# Editing a minibinder against a TetR/AcrR family regulator

A tyrosine stands out from a short helix of the target, a TetR/AcrR family transcriptional regulator from Sphingomonadaceae. Facing it is a helical minibinder of 85 residues. All structures and outcomes here are computed predictions, plausible but untested.

Target sequence: MKAASCRSWPDSYLIIYIIKLSDGVACVKRRVMGTAKTRLYGGQSQEARVAERREKLMQAAAKLYGQAGTTGVSVTAICAEAGLTPRYFYESFASREELLLAVFAEVCEHLVADVTAAIDARAPADSALTAFFALLAEHPDLARVFLVETDHHDPEMLKVGRAMLARLAALIAPEVTLPLARVGAMGAVLRIARFWIEGDYAEPVAEVSALARRFVDAAR

Starting binder: GPLLTEDDENRIFDEIMRQLKERYEEDDDDDDDDDDDDEEMDELMTKQAPRIEEILREARRRGLSPSEAYDLALRAHEEALAAAQ

Structure prediction before any mutation:
Amino acid sequence: MKAASCRSWPDSYLIIYIIKLSDGVACVKRRVMGTAKTRLYGGQSQEARVAERREKLMQAAAKLYGQAGTTGVSVTAICAEAGLTPRYFYESFASREELLLAVFAEVCEHLVADVTAAIDARAPADSALTAFFALLAEHPDLARVFLVETDHHDPEMLKVGRAMLARLAALIAPEVTLPLARVGAMGAVLRIARFWIEGDYAEPVAEVSALARRFVDAAR
Amino acid sequence: GPLLTEDDENRIFDEIMRQLKERYEEDDDDDDDDDDDDEEMDELMTKQAPRIEEILREARRRGLSPSEAYDLALRAHEEALAAAQ
Repeated sequence: MKAASCRSWPDSYLIIYIIKLSDGVACVKRRVMGTAKTRLYGGQSQEARVAERREKLMQAAAKLYGQAGTTGVSVTAICAEAGLTPRYFYESFASREELLLAVFAEVCEHLVADVTAAIDARAPADSALTAFFALLAEHPDLARVFLVETDHHDPEMLKVGRAMLARLAALIAPEVTLPLARVGAMGAVLRIARFWIEGDYAEPVAEVSALARRFVDAAR
Repeated sequence: GPLLTEDDENRIFDEIMRQLKERYEEDDDDDDDDDDDDEEMDELMTKQAPRIEEILREARRRGLSPSEAYDLALRAHEEALAAAQ
């Protein structure tokens, strides 16, 4: 029997681990992933395969979160939806909370990028506001993750959500310069969006956008 | 009271899966890109994950504390490892 003792302990340091207890725990190690022992199987690098599995897990989780909310979605359910075994969950994420944060951050980045891309230079704030509501209607799973998680008590989720809202406010309410007024204007936009989503998008995009615009203009 | 919450279930589950992964990785070798080793870990985690989830879900339904739920899940996990040898 030839003992195959692997000395790839340094490779386990290429994954950043965040362990949350009652107060949270700082990251133990930080490494650049995938630059040392690259091997090719089937014409694909190990780093590329890891990234592909991570993306599948995130897409599966986002779908399940949109359907059932973020509470109660199990590792087993996420893995089944992704077509992956549980080992691959922990290859990419230390916990469900880490996956949820990653999904929420990606949703935020995607939303800001798409609103930005849809801006009409002739009416930038109005077109940004319309695009915001249109994107929520076009992507209900994304919308549910976005709005449900903006009220989350987790400090990391709140930090990501506030950063995203500041970026959206710069697009939607650039003329509202007083900080508390801008917070209030975006609060109105988000509350209108939440009730619209919960009411199954009953009003047309143009109607909810015009309503939200009135609140933003009043905060000027 | 310290009743088991869903967040507690998630933390306990992730800790047990982490311990399983660490135990498997302690048998490391420089030539350990062998797919057979990966298959064995995959089979073990695939079998254990739903069992541990069920134990924790039942513990919450029974109103157990987080420490009681952890002990139950850990014992079941360790017994399954011993039986698989």

That tyrosine is the target's Y90. Every edit is made in the binder, and each mutant is compared with the baseline, the best design so far.

## E6R, E26T and E53Q

E6 hydrogen-bonds to the backbone of target G72, and E26 has no steady contact. E53 bonds to the backbone of target V75 and T76, and to the T76 side chain. Do these edits compromise recognition of the target?

Prediction: Yes, severely. The model cannot place the mutant confidently, so the baseline stays. Glutamine is a weaker hydrogen-bond acceptor than glutamate, which may matter, but the edits are not separated.

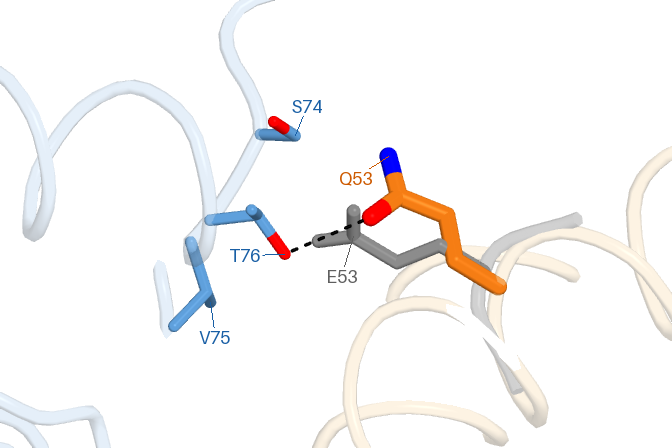
E53Q beside target S74, V75 and T76, with the old side chain gray, the new one orange and target residues blue. In every panel, a dashed line is a polar contact in that particular model; only those that persist from model to model count as bonds in the text.

## D7Y, F13I and E53Q

D7 sits near the like-charged target E97, F13 rests against target V75 and Y90, and E53 bonds to target V75 and T76. Is this mutant a poorer binder than the baseline?

Prediction: Yes, far poorer, with no reliable binding position. Any relief from charge repulsion may be outweighed by losing the aromatic ring and the carboxylate.

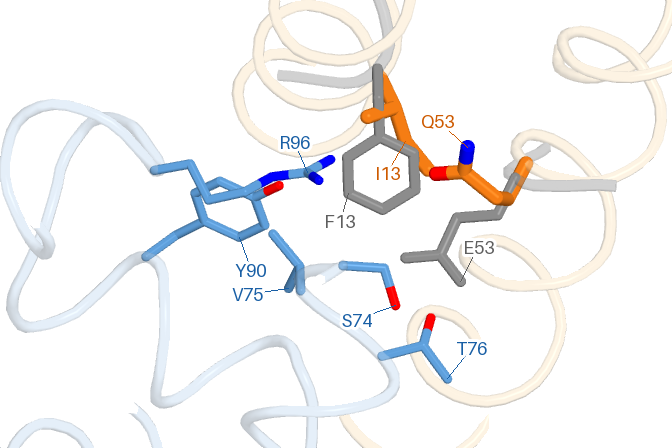
E53Q and F13I with target S74, V75, T76, Y90 and R96.

## D14Y and D28I

D14 hydrogen-bonds to target Y90, touches S95 and lies near E97. D28 has no lasting contact. Can you tell what these edits do to predicted affinity?

Prediction: They lower it sharply, leaving the placement uncertain. Tyrosine may be too bulky where a short acid meets the target, although D28I could contribute.

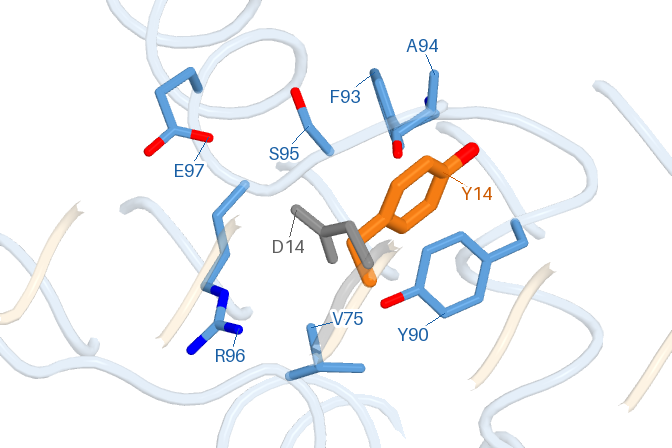
D14Y, overlaid on the baseline pose, near target Y90, S95, R96 and E97.

## E6L, M41L and R62K

E6 bonds to the backbone of target G72, M41 leans on target R87, and R62 makes no steady contact. How do these edits change modelled affinity?

Prediction: They probably raise it, and this mutant becomes the baseline. L6 only grazes G72, L41 still meets R87, and K62 stays uninvolved. The binder shifts, and its K21 leaves target Y90. The bond from E6 appears dispensable, but the contacts do not explain the gain.

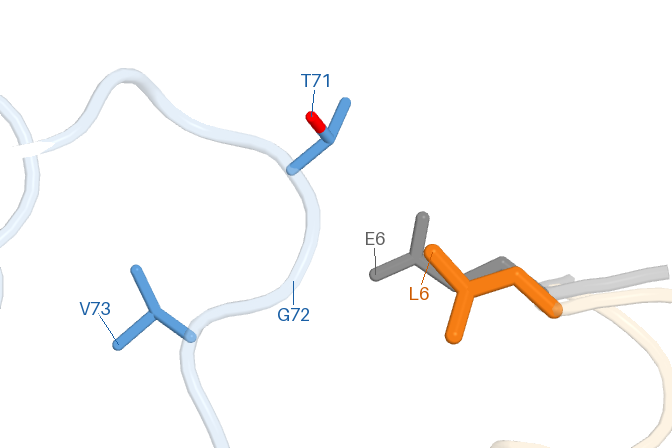
E6L beside target T71, G72 and V73.

## F13Y, L41Q and A49I

F13 lies against target V75 and Y90, L41 against R87, and A49 against P86. What is the expected affinity change for this mutant?

Prediction: A large decrease, with no dependable fit. The edits add polarity to nonpolar contacts and bulk beside the proline, and either could be costly.

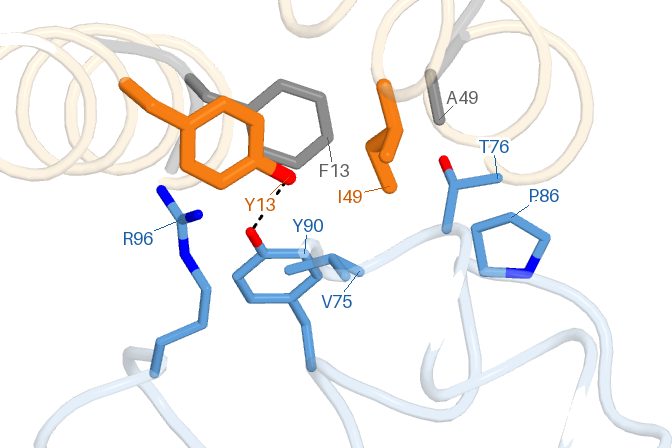
F13Y and A49I with target V75, T76, P86, Y90 and R96.

## M17F, D35A and D42E

M17 touches target Y90, and the backbone of D35 bonds to target R87. D42 hydrogen-bonds to target T85 and forms a salt bridge with R87. Do these edits compromise recognition?

Prediction: Yes, badly, and the model finds no convincing arrangement. Glutamate keeps the charge but may overreach T85 and R87, while a rigid phenylalanine may crowd Y90.

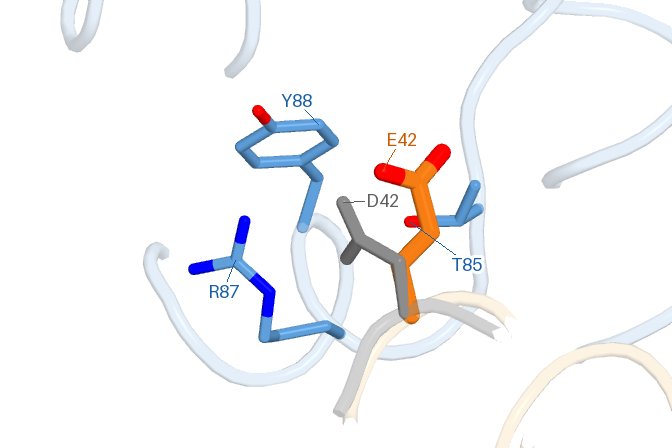
D42E, overlaid on the baseline pose, with target T85, R87 and Y88.

## F13N, D34E and D35E

F13 contacts target V75 and Y90, D34 brushes target R49, and D35 bonds through its backbone to target R87. Is this mutant a poorer binder than the baseline?

Prediction: Yes, much poorer, with its position unresolved. Both acid swaps preserve charge, so replacing a hydrophobic ring with a small amide is the likelier cause.

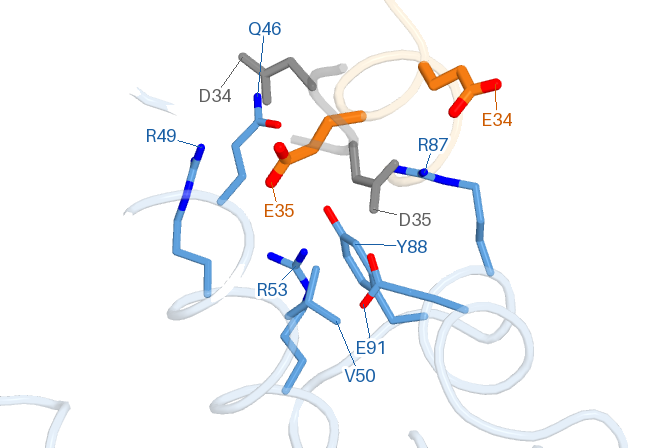
D35E and D34E, overlaid on the baseline pose, near target R49, R53 and R87.

## N10W, D35S and E53I

N10 hydrogen-bonds to target R96, the D35 backbone to R87, and E53 to T76. What would you say these edits do to predicted affinity?

Prediction: They lower it greatly, and no trustworthy complex emerges. Isoleucine cannot reproduce the side-chain bonds of E53, and tryptophan may be too large for its spot.

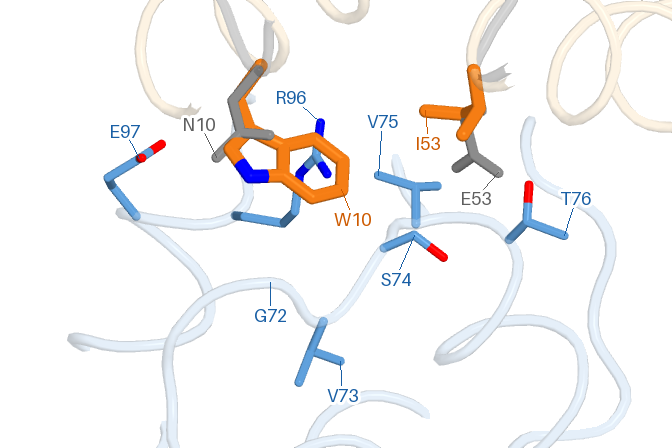
N10W and E53I, overlaid on the baseline pose, near target G72, S74, T76 and R96.

## D35E, A49P and P50K

The D35 backbone bonds to target R87, A49 nestles against target P86, and P50 skims target T76. How do these edits change modelled affinity?

Prediction: They probably lower it a great deal, and the placement becomes unreliable. Proline lacks a backbone amide hydrogen, so moving it along the second helix may distort the stretch facing P86.

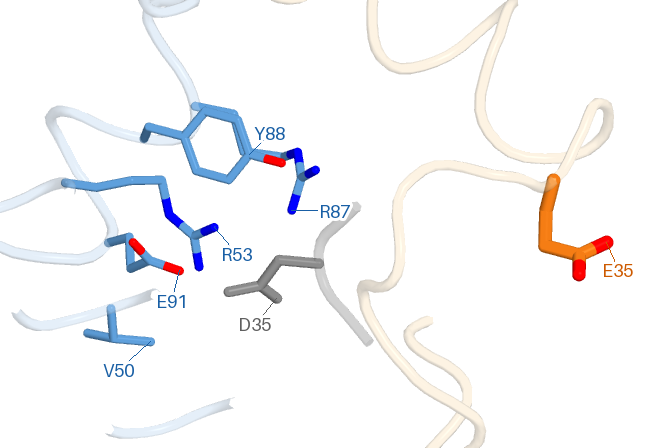
D35E, overlaid on the baseline pose, near target R53, R87 and Y88.

## F13W, D14Q and M17D

F13, D14 and M17 all touch target Y90, with D14 also hydrogen-bonding to it. What is the expected affinity change for this mutant?

Prediction: A steep decrease, with no credible docking. A larger ring, a neutralized acid and a charge in place of methionine probably disrupt the fit around Y90 between them.

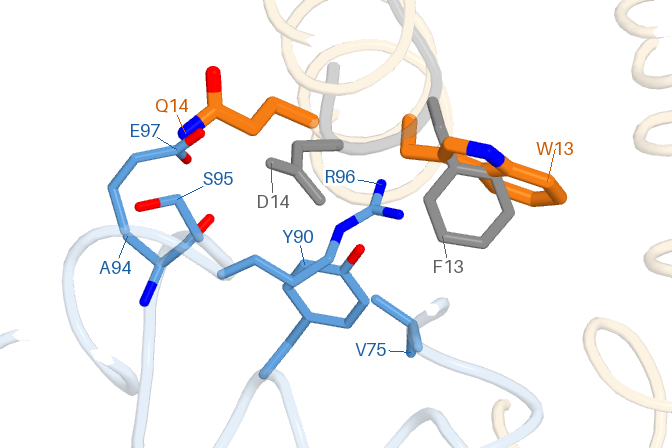
D14Q and F13W, overlaid on the baseline pose, near target V75, Y90 and S95.

## N10F and R18M

N10 lies along target R96 and hydrogen-bonds to it, while R18 has no steady partner. Do these edits compromise recognition?

Prediction: No, recognition improves, and both edits enter the baseline. F10 covers target G72, S74 and R96, and M18 reaches Y90. As the binder shifts, its K21 returns to Y90, and its D14 bonds to the R96 backbone and moves away from E97. Binder E53 trades its bond with the T76 backbone for one with S74. Broader packing by both new side chains plausibly outweighs the lost asparagine bond.

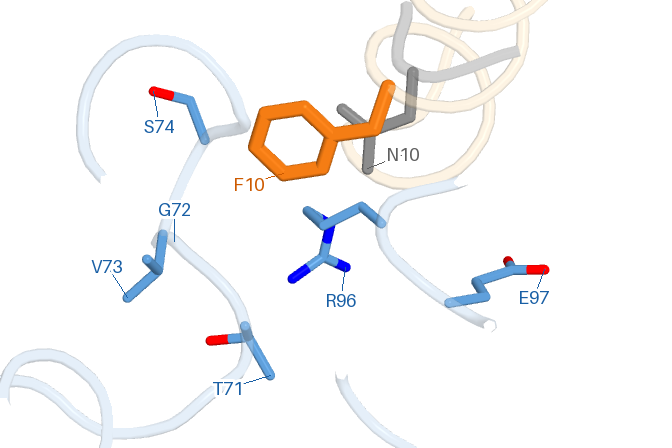
N10F with target G72, S74 and R96.

## D31E and D42Y

D31 sits in a loop without steady contact. D42 bonds to target T85 and pairs with the charge of R87. Is this mutant a poorer binder than the baseline?

Prediction: Yes, poorer by far, with no assured position. Tyrosine removes the salt bridge and adds bulk. Together with the D42E mutant, this suggests that both charge and short reach matter here.

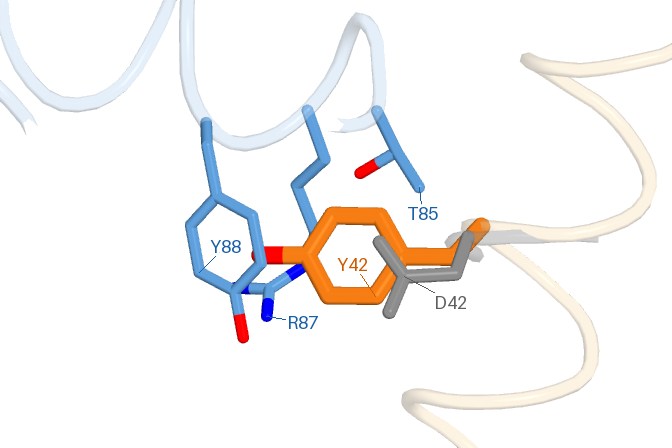
D42Y, overlaid on the baseline pose, with target T85, R87 and Y88.

## F10N, L41M and L72A

F10 spans target G72, S74 and R96, L41 touches target R87, and binder L72, in the third helix, has no steady contact. Can you tell what these edits do to predicted affinity?

Prediction: They lower it, so the baseline holds. N10 regains its bond to R96 but leaves G72 and S74, M41 still touches R87, and A72 stays uninvolved. Binder D14 gains a salt bridge with R96, while binder M45 loses target Y90. This supports a role for the F10 ring, though the other edits may share the blame.

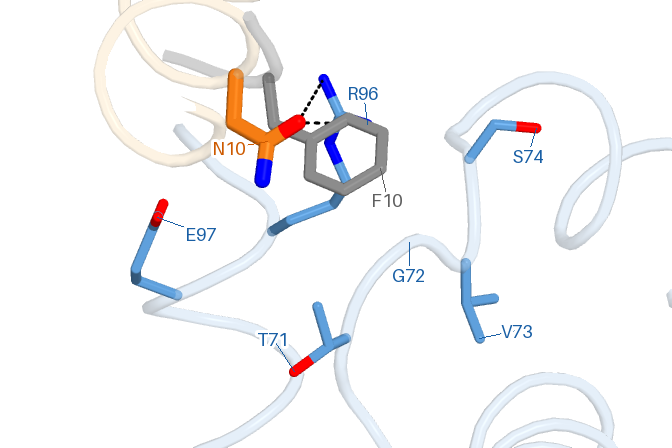
F10N with target G72, S74 and R96.

## D38N, T46A and E53V

D38 forms a salt bridge with target R87, and T46 lightly touches target T85 and P86. E53 bonds to target S74 and rests on T76. How do these edits change modelled affinity?

Prediction: They probably lower it drastically, leaving no well-defined complex. Removing both carboxylates likely loosens the second helix at each end of its contact surface.

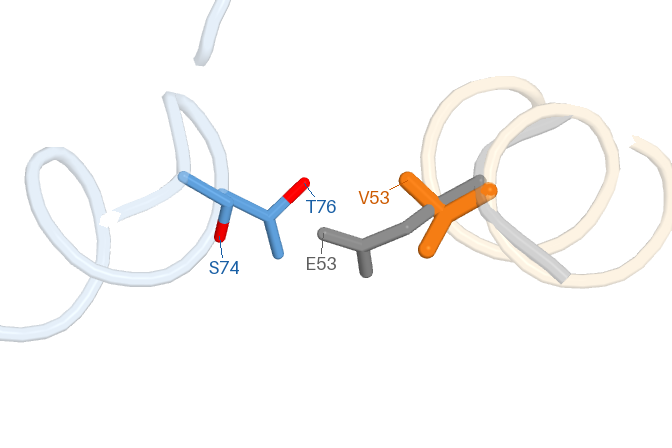
E53V, overlaid on the baseline pose, with target S74 and T76.

## Y24F, E40R and H77M

Y24, E40 and H77 lie in the first, second and third helices, none in steady contact with the target. What is the expected affinity change for this mutant?

Prediction: An increase, and these edits join the baseline. The new residues make no steady contacts either, and binder D14 again sits near target E97. The contacts do not explain the gain, which might arise within the binder's own fold.

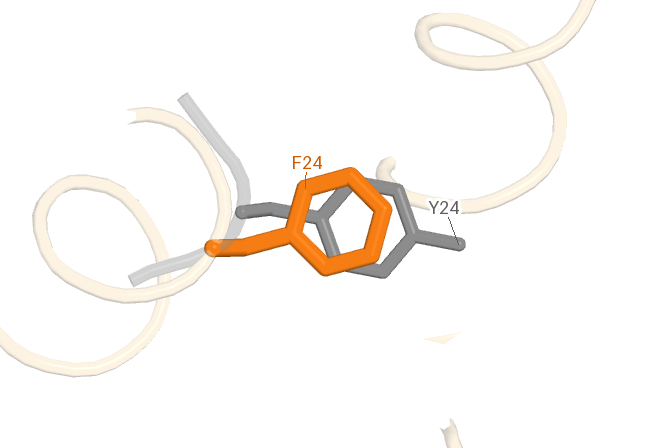
Y24F, with no target residue near enough to draw.

## L6Y and E53L

L6 grazes target T71 and G72, while E53 hydrogen-bonds to target S74 and T76. Do these edits compromise recognition?

Prediction: Yes, severely. Y6 makes no steady contact, and L53 only brushes T76. Since position 6 contributes little contact beforehand, losing the glutamate's hydrogen bonds is the likelier cause.

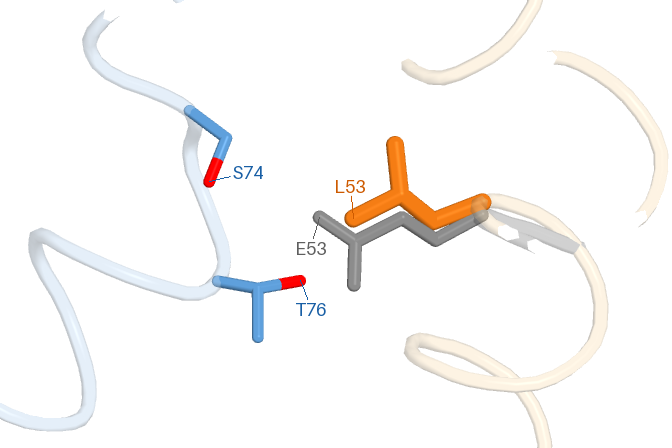
E53L beside target S74 and T76.

## What this target wants from a binder

The best design carries E6L, N10F, R18M, Y24F, E40R, M41L, R62K and H77M. It is predicted to bind far better than the start, with a confidently modelled interface.

Final binder: GPLLTLDDEFRIFDEIMMQLKERFEEDDDDDDDDDDDDERLDELMTKQAPRIEEILREARRKGLSPSEAYDLALRAMEEALAAAQ

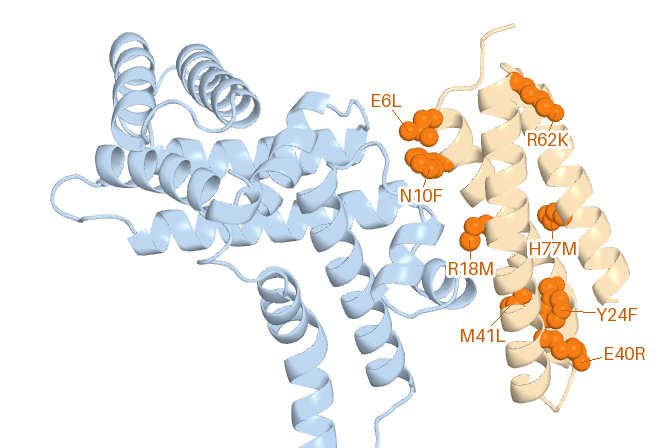
The final complex, with the target pale blue, the binder pale orange and side chains changed from the start as orange spheres.

On the binder's first helix, the predictions favor mostly hydrophobic side chains. F10 covers target G72, S74 and R96, F13 meets V75, and the flexible M17 and M18 lie against Y90. Among them, the short acid D14 bonds to Y90 and the R96 backbone, despite the nearby E97.

On the second helix, they favor the acids D38 and D42 for target R87, with nonpolar L41 and M45 alongside and a small A49 against P86. E53 supplies a carboxylate for the hydroxyls of target S74 and T76.

The predictions argue against replacing binder F13, D14, M17, D38, D42, A49 or E53. Even similar substitutes, such as tyrosine at 13, glutamate at 42 and glutamine at 53, appear only in much poorer mutants, as do all changes to D35. Because edits always come in groups, these preferences remain inferences. The modelled gains come from leaving those residues intact while changing the edges of the interface and positions outside it.